# Side-chain edits in a minibinder against TVG1061681

The target is the TVG1061681 protein of Thermoplasma volcanium, or possibly one domain of it.

Target sequence: MALHIPPPLRKMQKSSFMYKYERKVNGTVEEVYGKLFTELKKRGYVVLSYIDVAQILKNALKKDVDPYYILNVCKPSAADEILSVSRDYGLFLPCKIVLKGEGDKVTISMQYVSTQINDYMGQDGNVAVKYEKEIEEAIKDI

Starting binder sequence: MREEAVEQTRRILRLEQEAVTKEERREVLKAIEEAIEFVEKNMKDEAGRDFLEFFKDLYDYYENLYFN

The predicted pose of the binder on its target:
Amino acid sequence: MALHIPPPLRKMQKSSFMYKYERKVNGTVEEVYGKLFTELKKRGYVVLSYIDVAQILKNALKKDVDPYYILNVCKPSAADEILSVSRDYGLFLPCKIVLKGEGDKVTISMQYVSTQINDYMGQDGNVAVKYEKEIEEAIKDI
Amino acid sequence: MREEAVEQTRRILRLEQEAVTKEERREVLKAIEEAIEFVEKNMKDEAGRDFLEFFKDLYDYYENLYFN
């Protein structure tokens, strides 16, 4: 069997840098959460849950780390459409937004589900693109 | 005042995450109401308007979630 070995994974494809959207803003993670909650709600998105990672590490390990929230964000009609293409796409849902605090600034990071579908499953992730842009616009409007 | 609104945000989110009983969920709504009152009385600037919009949206969201 002739196995065609692809290039090493550590050699980055330039086009793969679009795996996330990031924006750095002033404020605390709580303030950014509040502004984002409001902007997401305008577009039909809800925060289903959040994880306060810094609090978990403080409680479990007695470690003080910079503020870090993981948000699970969902628009039900978007989830319905995406899952109708493949139920396996649920492995990348709900959309994750990470709020990374440092000093008086927060980096907001959103992973592109379309890229996860493309890169990990070798499938066309286009079904997710318009929803990613809606969330990106909510982040831009903070 | 801004720091107090940030702390009330943290408290509300924590209470909601831990709430499972009807009484605990009622406490979440009460905490949000208290935060709204605090902002209305003490924060007349842009930050106060931002917090007020957020807390009102948050109240509406959890009230609907708990009753539906």
């Amino acid at each position: 069997m002739a196995l065609h070995i692809p290039p090493p994974l550590r050699k980055m494809q330039k086009s793969s840098f679009m795996y996330k959207y990031e924006r750095k803003v002033n404020g605390t993670v709580e303030e950014v959460y509040g502004k984002l909650f409001t902007e997401l709600k305008k577009r039909g998105y809800v925060v289903l849950s959040y994880i306060d990672v810094a609090q978990i590490l403080k409680n479990a390990l007695k470690k003080d780390v910079d503020p870090y929230y993981i948000l699970n964000v969902c628009k039900p009609s978007a989830a319905d459409e995406i899952l109708s293409v493949s139920r396996d796409y649920g492995l990348f849902l709900p959309c994750k937004i990470v709020l990374k605090g440092e000093g008086d600034k927060v980096t907001i990071s959103m992973q592109y589900v379309s890229t996860q579908i493309n890169d990990y499953m070798g499938q066309d992730g286009n079904v997710a693109v318009k929803y990613e842009k809606e969330i990106e616009e909510a982040i831009k409007d903070i | 005042m801004r720091e107090e609104a940030v702390e009330q945000t943290r408290r509300i989110l924590r209470l909601e995450q831990e709430a499972v009983t009807k009484e605990e969920r009622r406490e979440v709504l009460k905490a949000i109401e208290e935060a709204i009152e605090f902002v209305e009385k003490n924060m007349k600037d842009e930050a106060g308007r931002d917090f007020l919009e957020f807390f009102k949206d948050l109240y509406d969201y959890y009230e609907n979630l708990y009753f539906n």

All structures and effects described here come from computational prediction, and none has been measured.

## F54I

Following F54I, the complex shows greatly impaired predicted binding. In the starting design, F54 of the binder's third helix rests against Y33, G34 and F37 of a target helix. Isoleucine touches G34 and K35 but neither aromatic residue, and a new salt bridge from binder R10 to target D52 does not compensate. Because glycine has no side chain, it probably leaves a hollow that a flat ring fills better than a short, branched group.

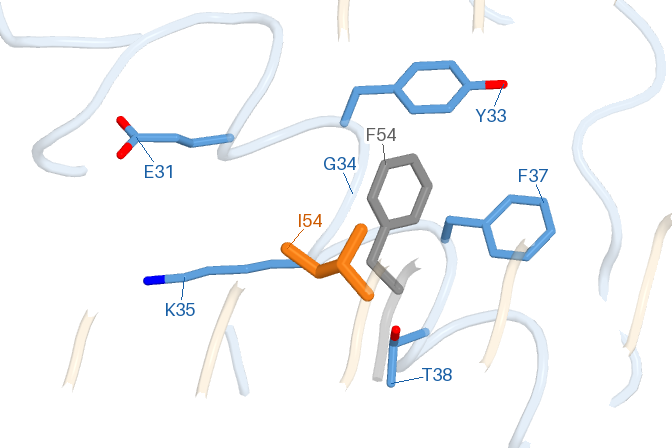
F54I beside target Y33, G34 and F37, with the old side chain in gray, the new one in orange and target residues in blue. Only one of the repeated predictions is pictured each time, with dashes for its possible hydrogen bonds; a bond that most other predictions lack is treated as absent in the text.

## F51Q and E53I

As a result of F51Q and E53I, much of the predicted affinity is lost. Binder F51 lies against target E31, whereas glutamine finds no stable partner. Isoleucine at 53 keeps the contact with target T38, but binder D50 loses its packing and salt bridge with target K35. Removing the ring may loosen this part of the third helix, although the two edits cannot be separated.

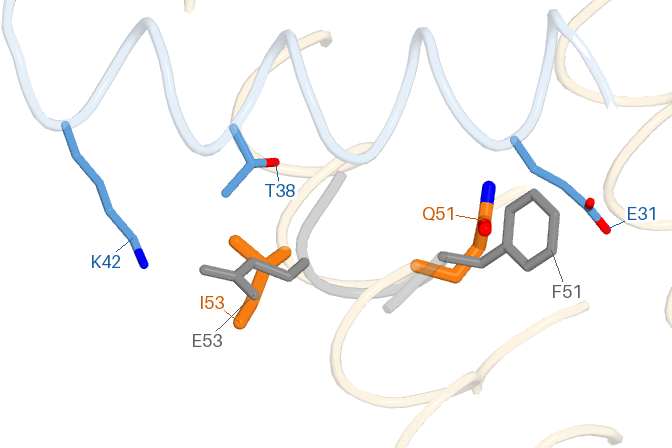
F51Q and E53I with target E31, T38 and K42.

## D50K and F54N

The pair D50K and F54N is predicted to be affinity-reducing. Lysine at binder position 50 still touches target K35, but replaces a salt bridge with like charges. Asparagine at 54 stays on target G34 and hydrogen-bonds to T38, while giving up Y33 and F37. Either change could account for the decline, which added contacts from binder L13 and D57 to target Y69 and T38, respectively, do not prevent.

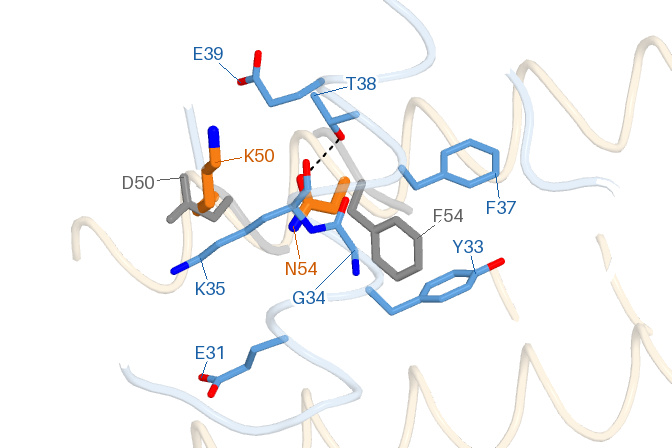
D50K and F54N near target Y33, G34, K35, F37 and T38.

## V6I and D50S

With V6I and D50S, the modelled complex seems more tightly bound, and this candidate becomes the current lead. In the binder's first helix, isoleucine meets the same target residues as valine, E30 and E31, and its extra carbon may cover their aliphatic portions more fully. Serine at 50 only grazes target K35, so the former salt bridge appears dispensable. Which edit supplies the gain is unresolved.

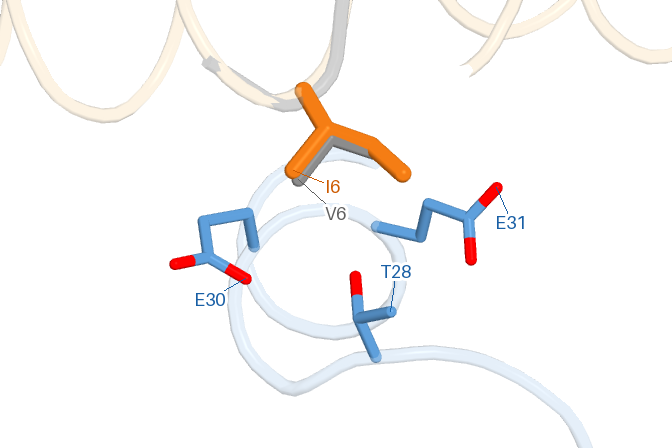
V6I with target T28, E30 and E31.

## A47T

Following A47T, predicted binding is essentially unchanged. Neither alanine nor threonine at this third-helix position makes lasting contact with the target, which fits the neutral result. The current lead keeps A47.

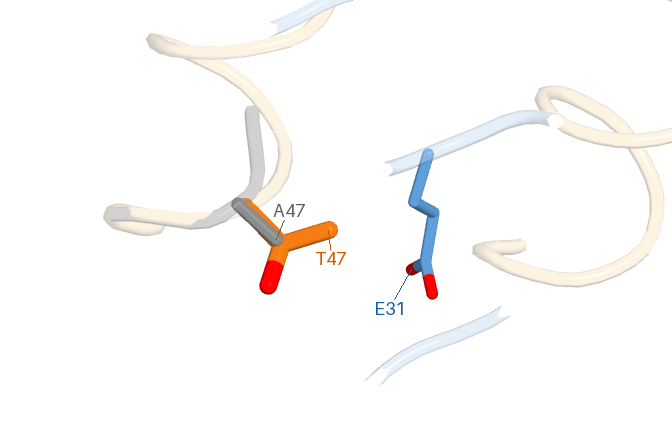
A47T and target E31.

## L58F

As a result of L58F, predicted affinity is gained, and the edit joins the current lead. Both side chains pack against target F37, but phenylalanine offers a broader, aromatic surface that plausibly fits it better. A backbone hydrogen bond also appears between binder R14 and target Y50, suggesting a small adjustment in how the first helix sits.

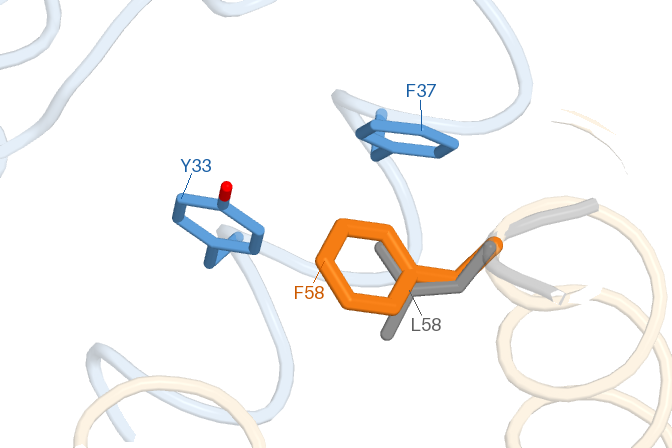
L58F beside target Y33 and F37.

## F54D

F54D is predicted to be strongly affinity-reducing. The ring that covers target Y33, G34 and F37 gives way to a short carboxylate, and the binder can no longer be placed reliably. Burying a charge against this largely nonpolar patch would be costly, in addition to the loss of packing.

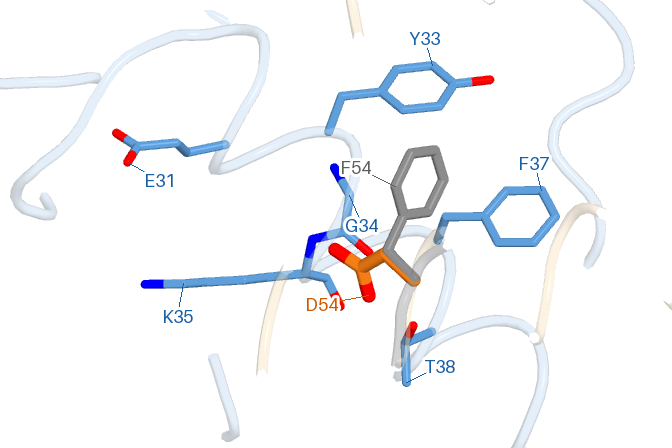
F54D, superimposed on the earlier design's pose, with target Y33, G34, F37 and T38.

## F54Y and F58L

With F54Y and F58L, the complex seems far more loosely bound in the prediction, and its arrangement becomes uncertain. F58L merely restores the leucine that previously packed on target F37, so this candidate differs from the preceding lead only by F54Y. That implicates the tyrosine hydroxyl, which may find neither room nor a polar partner around target Y33, G34 and F37.

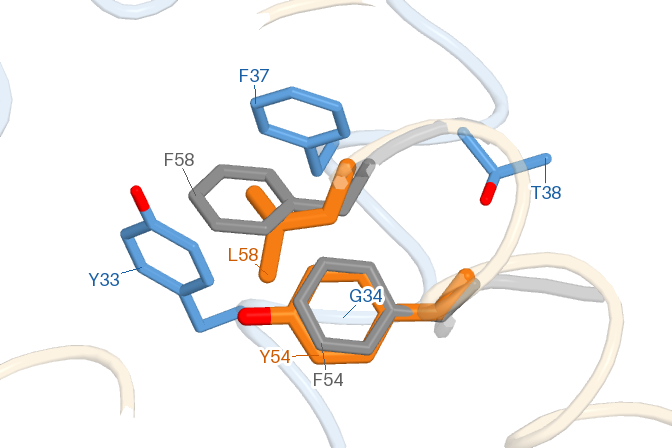
F54Y and F58L with target Y33, G34, F37 and T38.

## R2E and Y61R

Following R2E and Y61R, predicted binding is severely impaired, with no dependable docking geometry. Binder R2 forms a salt bridge with target E31 in the current lead, and glutamate would turn that attraction into repulsion. Binder Y61 covers target F37 and V46, a hydrophobic surface less suited to arginine. Both are plausible causes.

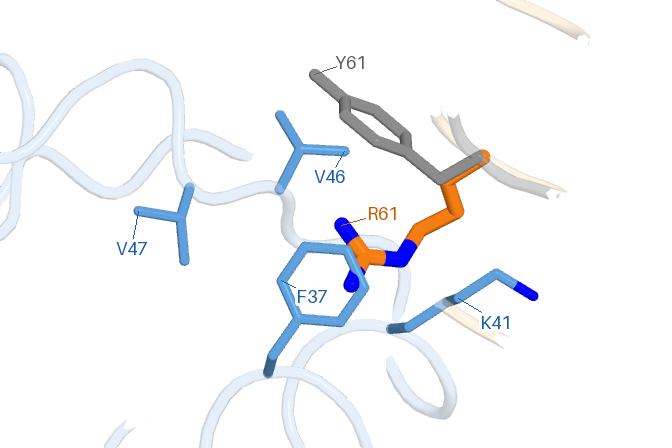
Y61R, superimposed on the earlier design's pose, near target F37, K41, V46 and V47.

## I6M

As a result of I6M, predicted affinity is lost. Methionine keeps the contact with target E30 but exchanges E31 for the loop residue T28, and the hydrogen bond between binder R14 and target Y50 disappears. A compact, branched side chain seems to sit against the two glutamates better than a long, flexible one.

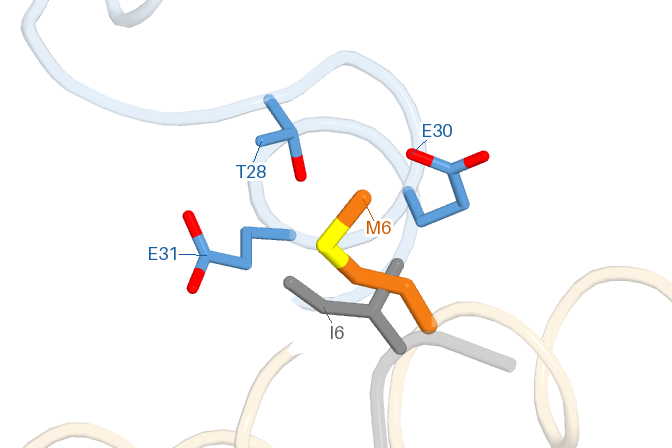
I6M with target T28, E30 and E31.

## E53R

E53R is predicted to be affinity-neutral and is not retained. Glutamate packs against target T38, while arginine only brushes it. Tolerance of both a charge reversal and a weaker contact suggests that binder position 53 contributes little.

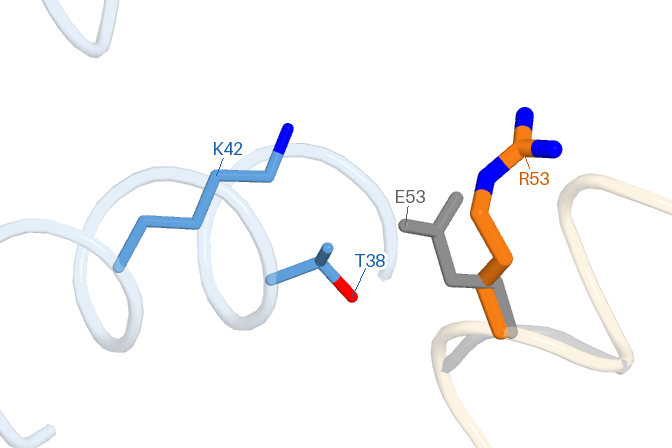
E53R near target T38 and K42.

## R2M and R10F

With R2M and R10F, the modelled complex seems much more loosely bound, and no reliable binding mode emerges. In the current lead, these binder arginines pair with target E31 and E30, respectively. Both replacements are uncharged, so the first helix probably loses its electrostatic hold on this acidic patch, though the share of each edit is unknown.

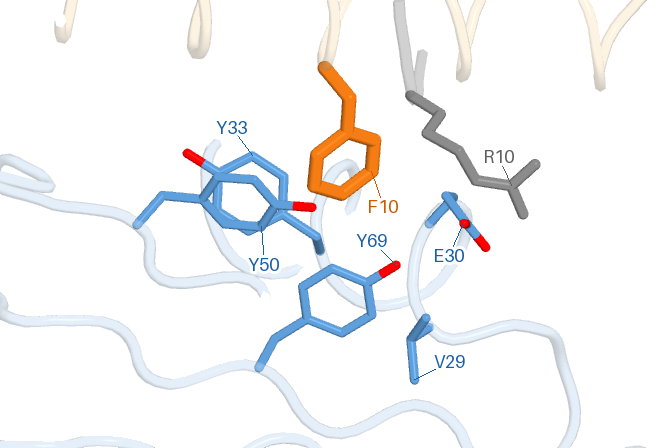
R10F with target E30, Y33, Y50 and Y69.

## Y66W

Following Y66W, the complex shows improved predicted binding, and the current lead acquires the tryptophan. Position 66 lies near the end of the binder's third helix, where neither residue holds a contact with the target. The contacts therefore do not explain the gain, and an effect on the binder's own packing is only a possibility.

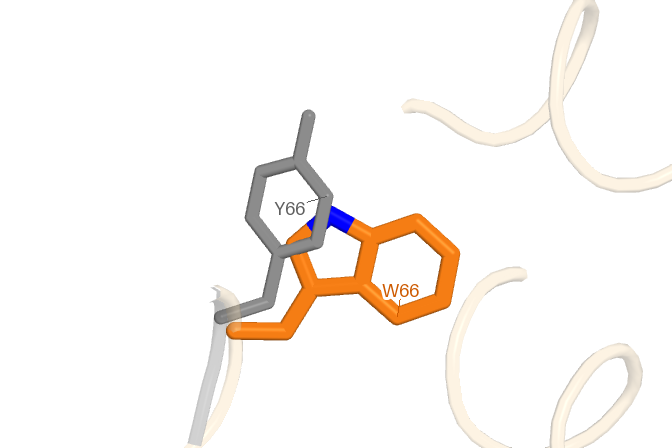
Y66W, with no target residue near enough to be drawn.

## R10F and F54Y

As a result of R10F and F54Y, predicted affinity falls sharply, and the binder's placement becomes unreliable. R10F removes the salt bridge to target E30, while F54Y again adds a hydroxyl to the ring that sits on target Y33, G34 and F37. Since the tyrosine already appears disruptive, this candidate says little about R10F alone.

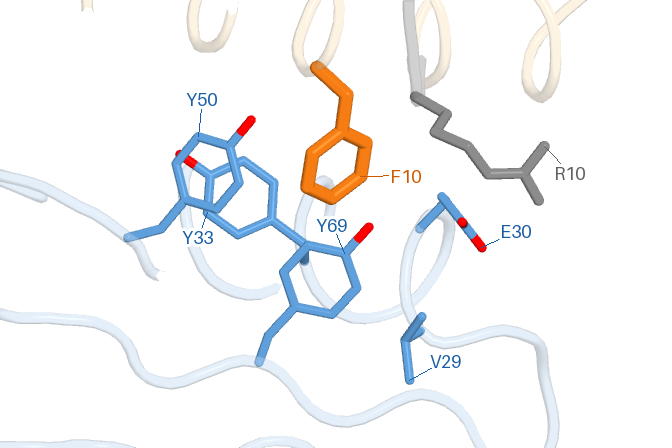
R10F beside target V29, E30, Y33, Y50 and Y69.

## D57I and F58V

Together, D57I and F58V are predicted to be strongly affinity-reducing. Isoleucine at 57 packs on target F37, T38 and K41 but cannot make the aspartate's hydrogen bond to T38. Valine at 58 still reaches target F37, with a much smaller surface. Binder Y61 gains contact with target K41, while binder R14 loses its bond to target Y50. The missing polar interaction, the reduced bulk or both may be responsible.

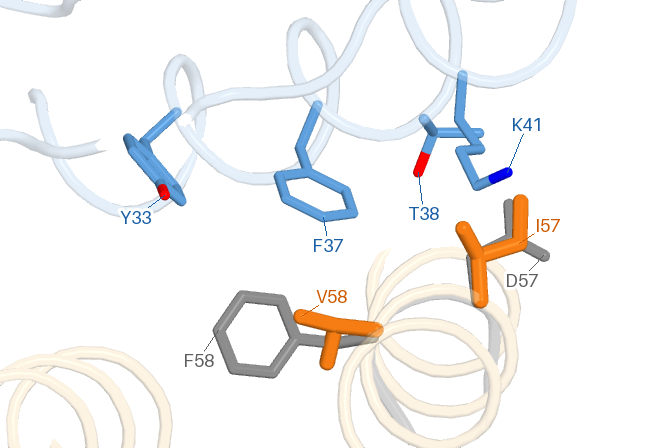
D57I and F58V with target Y33, F37, T38 and K41.

## L13F and F58Y

With L13F and F58Y, the predicted complex seems more loosely bound. Binder L13 packs on target Y33 and Y50 and makes a backbone hydrogen bond with the latter. Phenylalanine keeps the packing and adds target E30, but the bonds to Y50 from binder positions 13 and 14 both vanish, perhaps because the ring displaces the helix. Tyrosine at 58 stays on target F37, and binder D57 gains a salt bridge to target K41. Neither edit can be singled out.

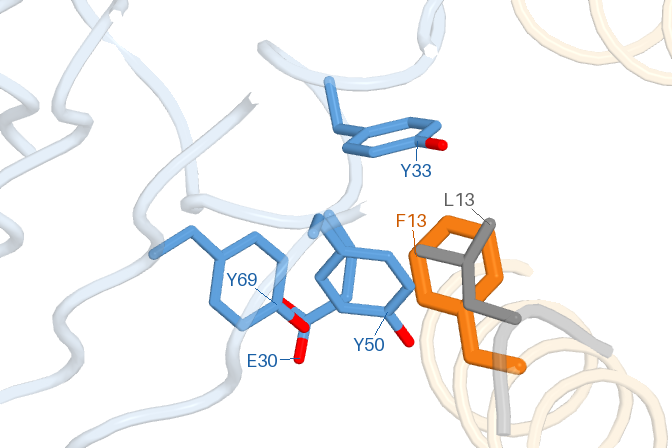
L13F with target E30, Y33, Y50 and Y69.

## R10A and F58D

Following R10A and F58D, predicted binding is greatly impaired, and the complex has no well-defined arrangement. Alanine cannot reproduce the packing or salt bridge of binder R10 with target E30, and aspartate puts a charge where a ring lay against target F37. The candidate probably weakens the hold of both contacting helices at once.

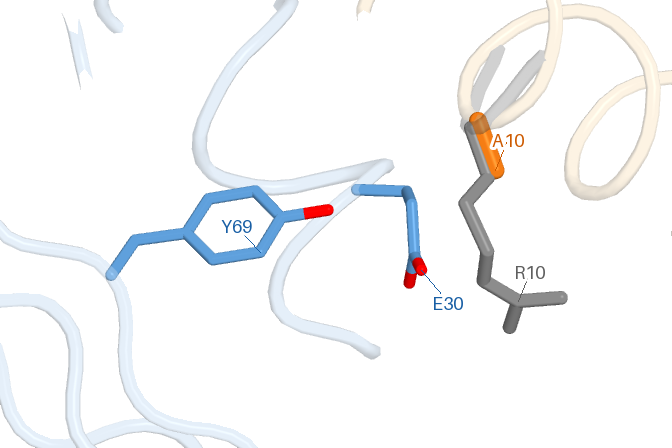
R10A near target E30 and Y69.

## L13V

As a result of L13V, a large part of the predicted affinity is lost. Valine still touches target Y33 and Y50, yet the backbone hydrogen bonds linking binder positions 13 and 14 to Y50 are gone. Their loss with both valine and the earlier phenylalanine candidate suggests that leucine's size and shape set the spacing between this helix and the target strand.

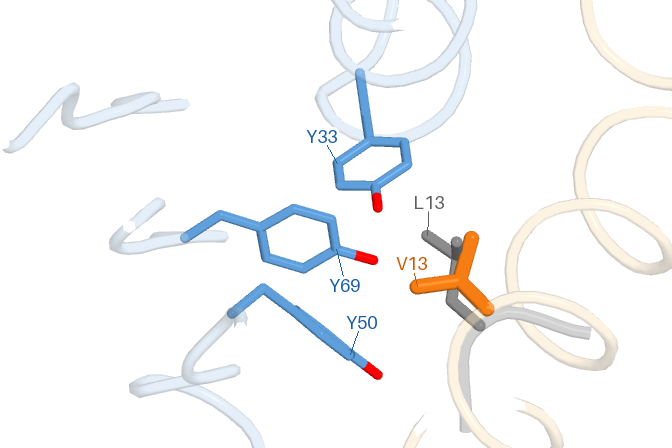
L13V with target Y33, Y50 and Y69.

## T9R and S50Q

The combination of T9R and S50Q is predicted to be strongly affinity-reducing, leaving the binder without a credible docked position. Binder T9 packs against target E30, and arginine, despite its complementary charge, may be too large for that space. Glutamine also lengthens a binder side chain that had only skimmed target K35. Crowding at either site is possible but unconfirmed.

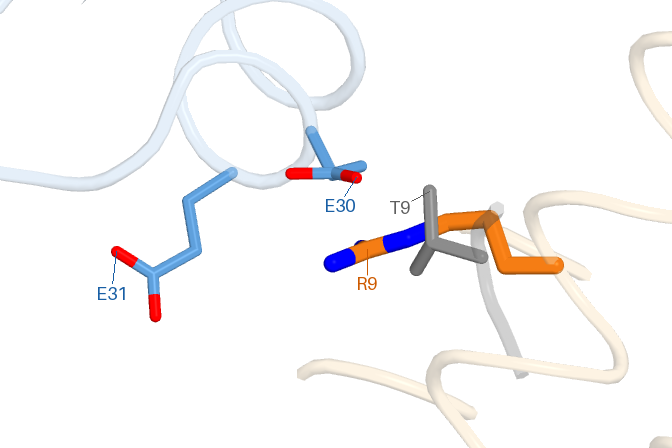
T9R near target E30 and E31.

## The final design and the target's preferences

The best design carries V6I, D50S, L58F and Y66W. It has a confidently modelled interface and is predicted to bind far better than the starting design.

Final binder sequence: MREEAIEQTRRILRLEQEAVTKEERREVLKAIEEAIEFVEKNMKDEAGRSFLEFFKDFYDYYENLWFN

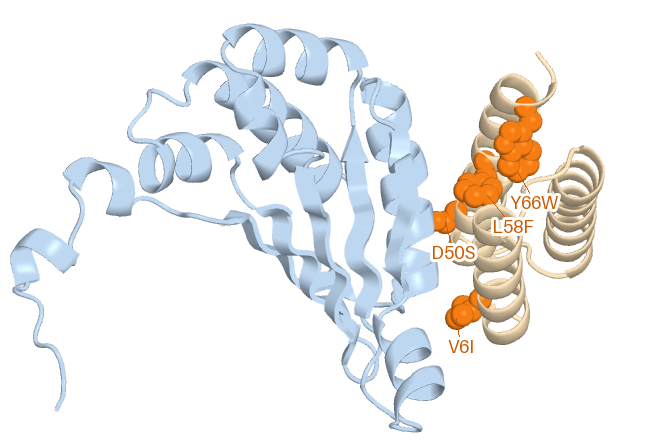
The whole final complex, with the target in pale blue, the binder in pale orange and the side chains that differ from the start as orange spheres.

The predictions favor a binder whose third helix covers target Y33, G34 and F37 with aromatic side chains. Phenylalanine at binder position 54 has the clearest support, since branched, polar and acidic replacements, and even tyrosine, all fare worse. Phenylalanine is preferred to leucine at 58, and binder Y61 extends the coverage to target V46. On the first helix, the predictions favor leucine at 13 against target Y33 and Y50, with hydrogen bonds from binder positions 13, 14 and 17 to Y50, and isoleucine over methionine at 6.

Evidence from paired edits, which is less certain, favors arginines at binder positions 2 and 10 opposite target E31 and E30, a small threonine at 9, phenylalanine at 51, and aspartate at 57 to hydrogen-bond with target T38. Binder positions 47 and 53 tolerate the changes tried, serine suffices at 50, and tryptophan at 66 is favored for reasons the contacts leave open. The predictions argue against introducing charge on the target's aromatic patch, resizing the leucine beside its Y50, and removing the positive charges that face its two glutamates.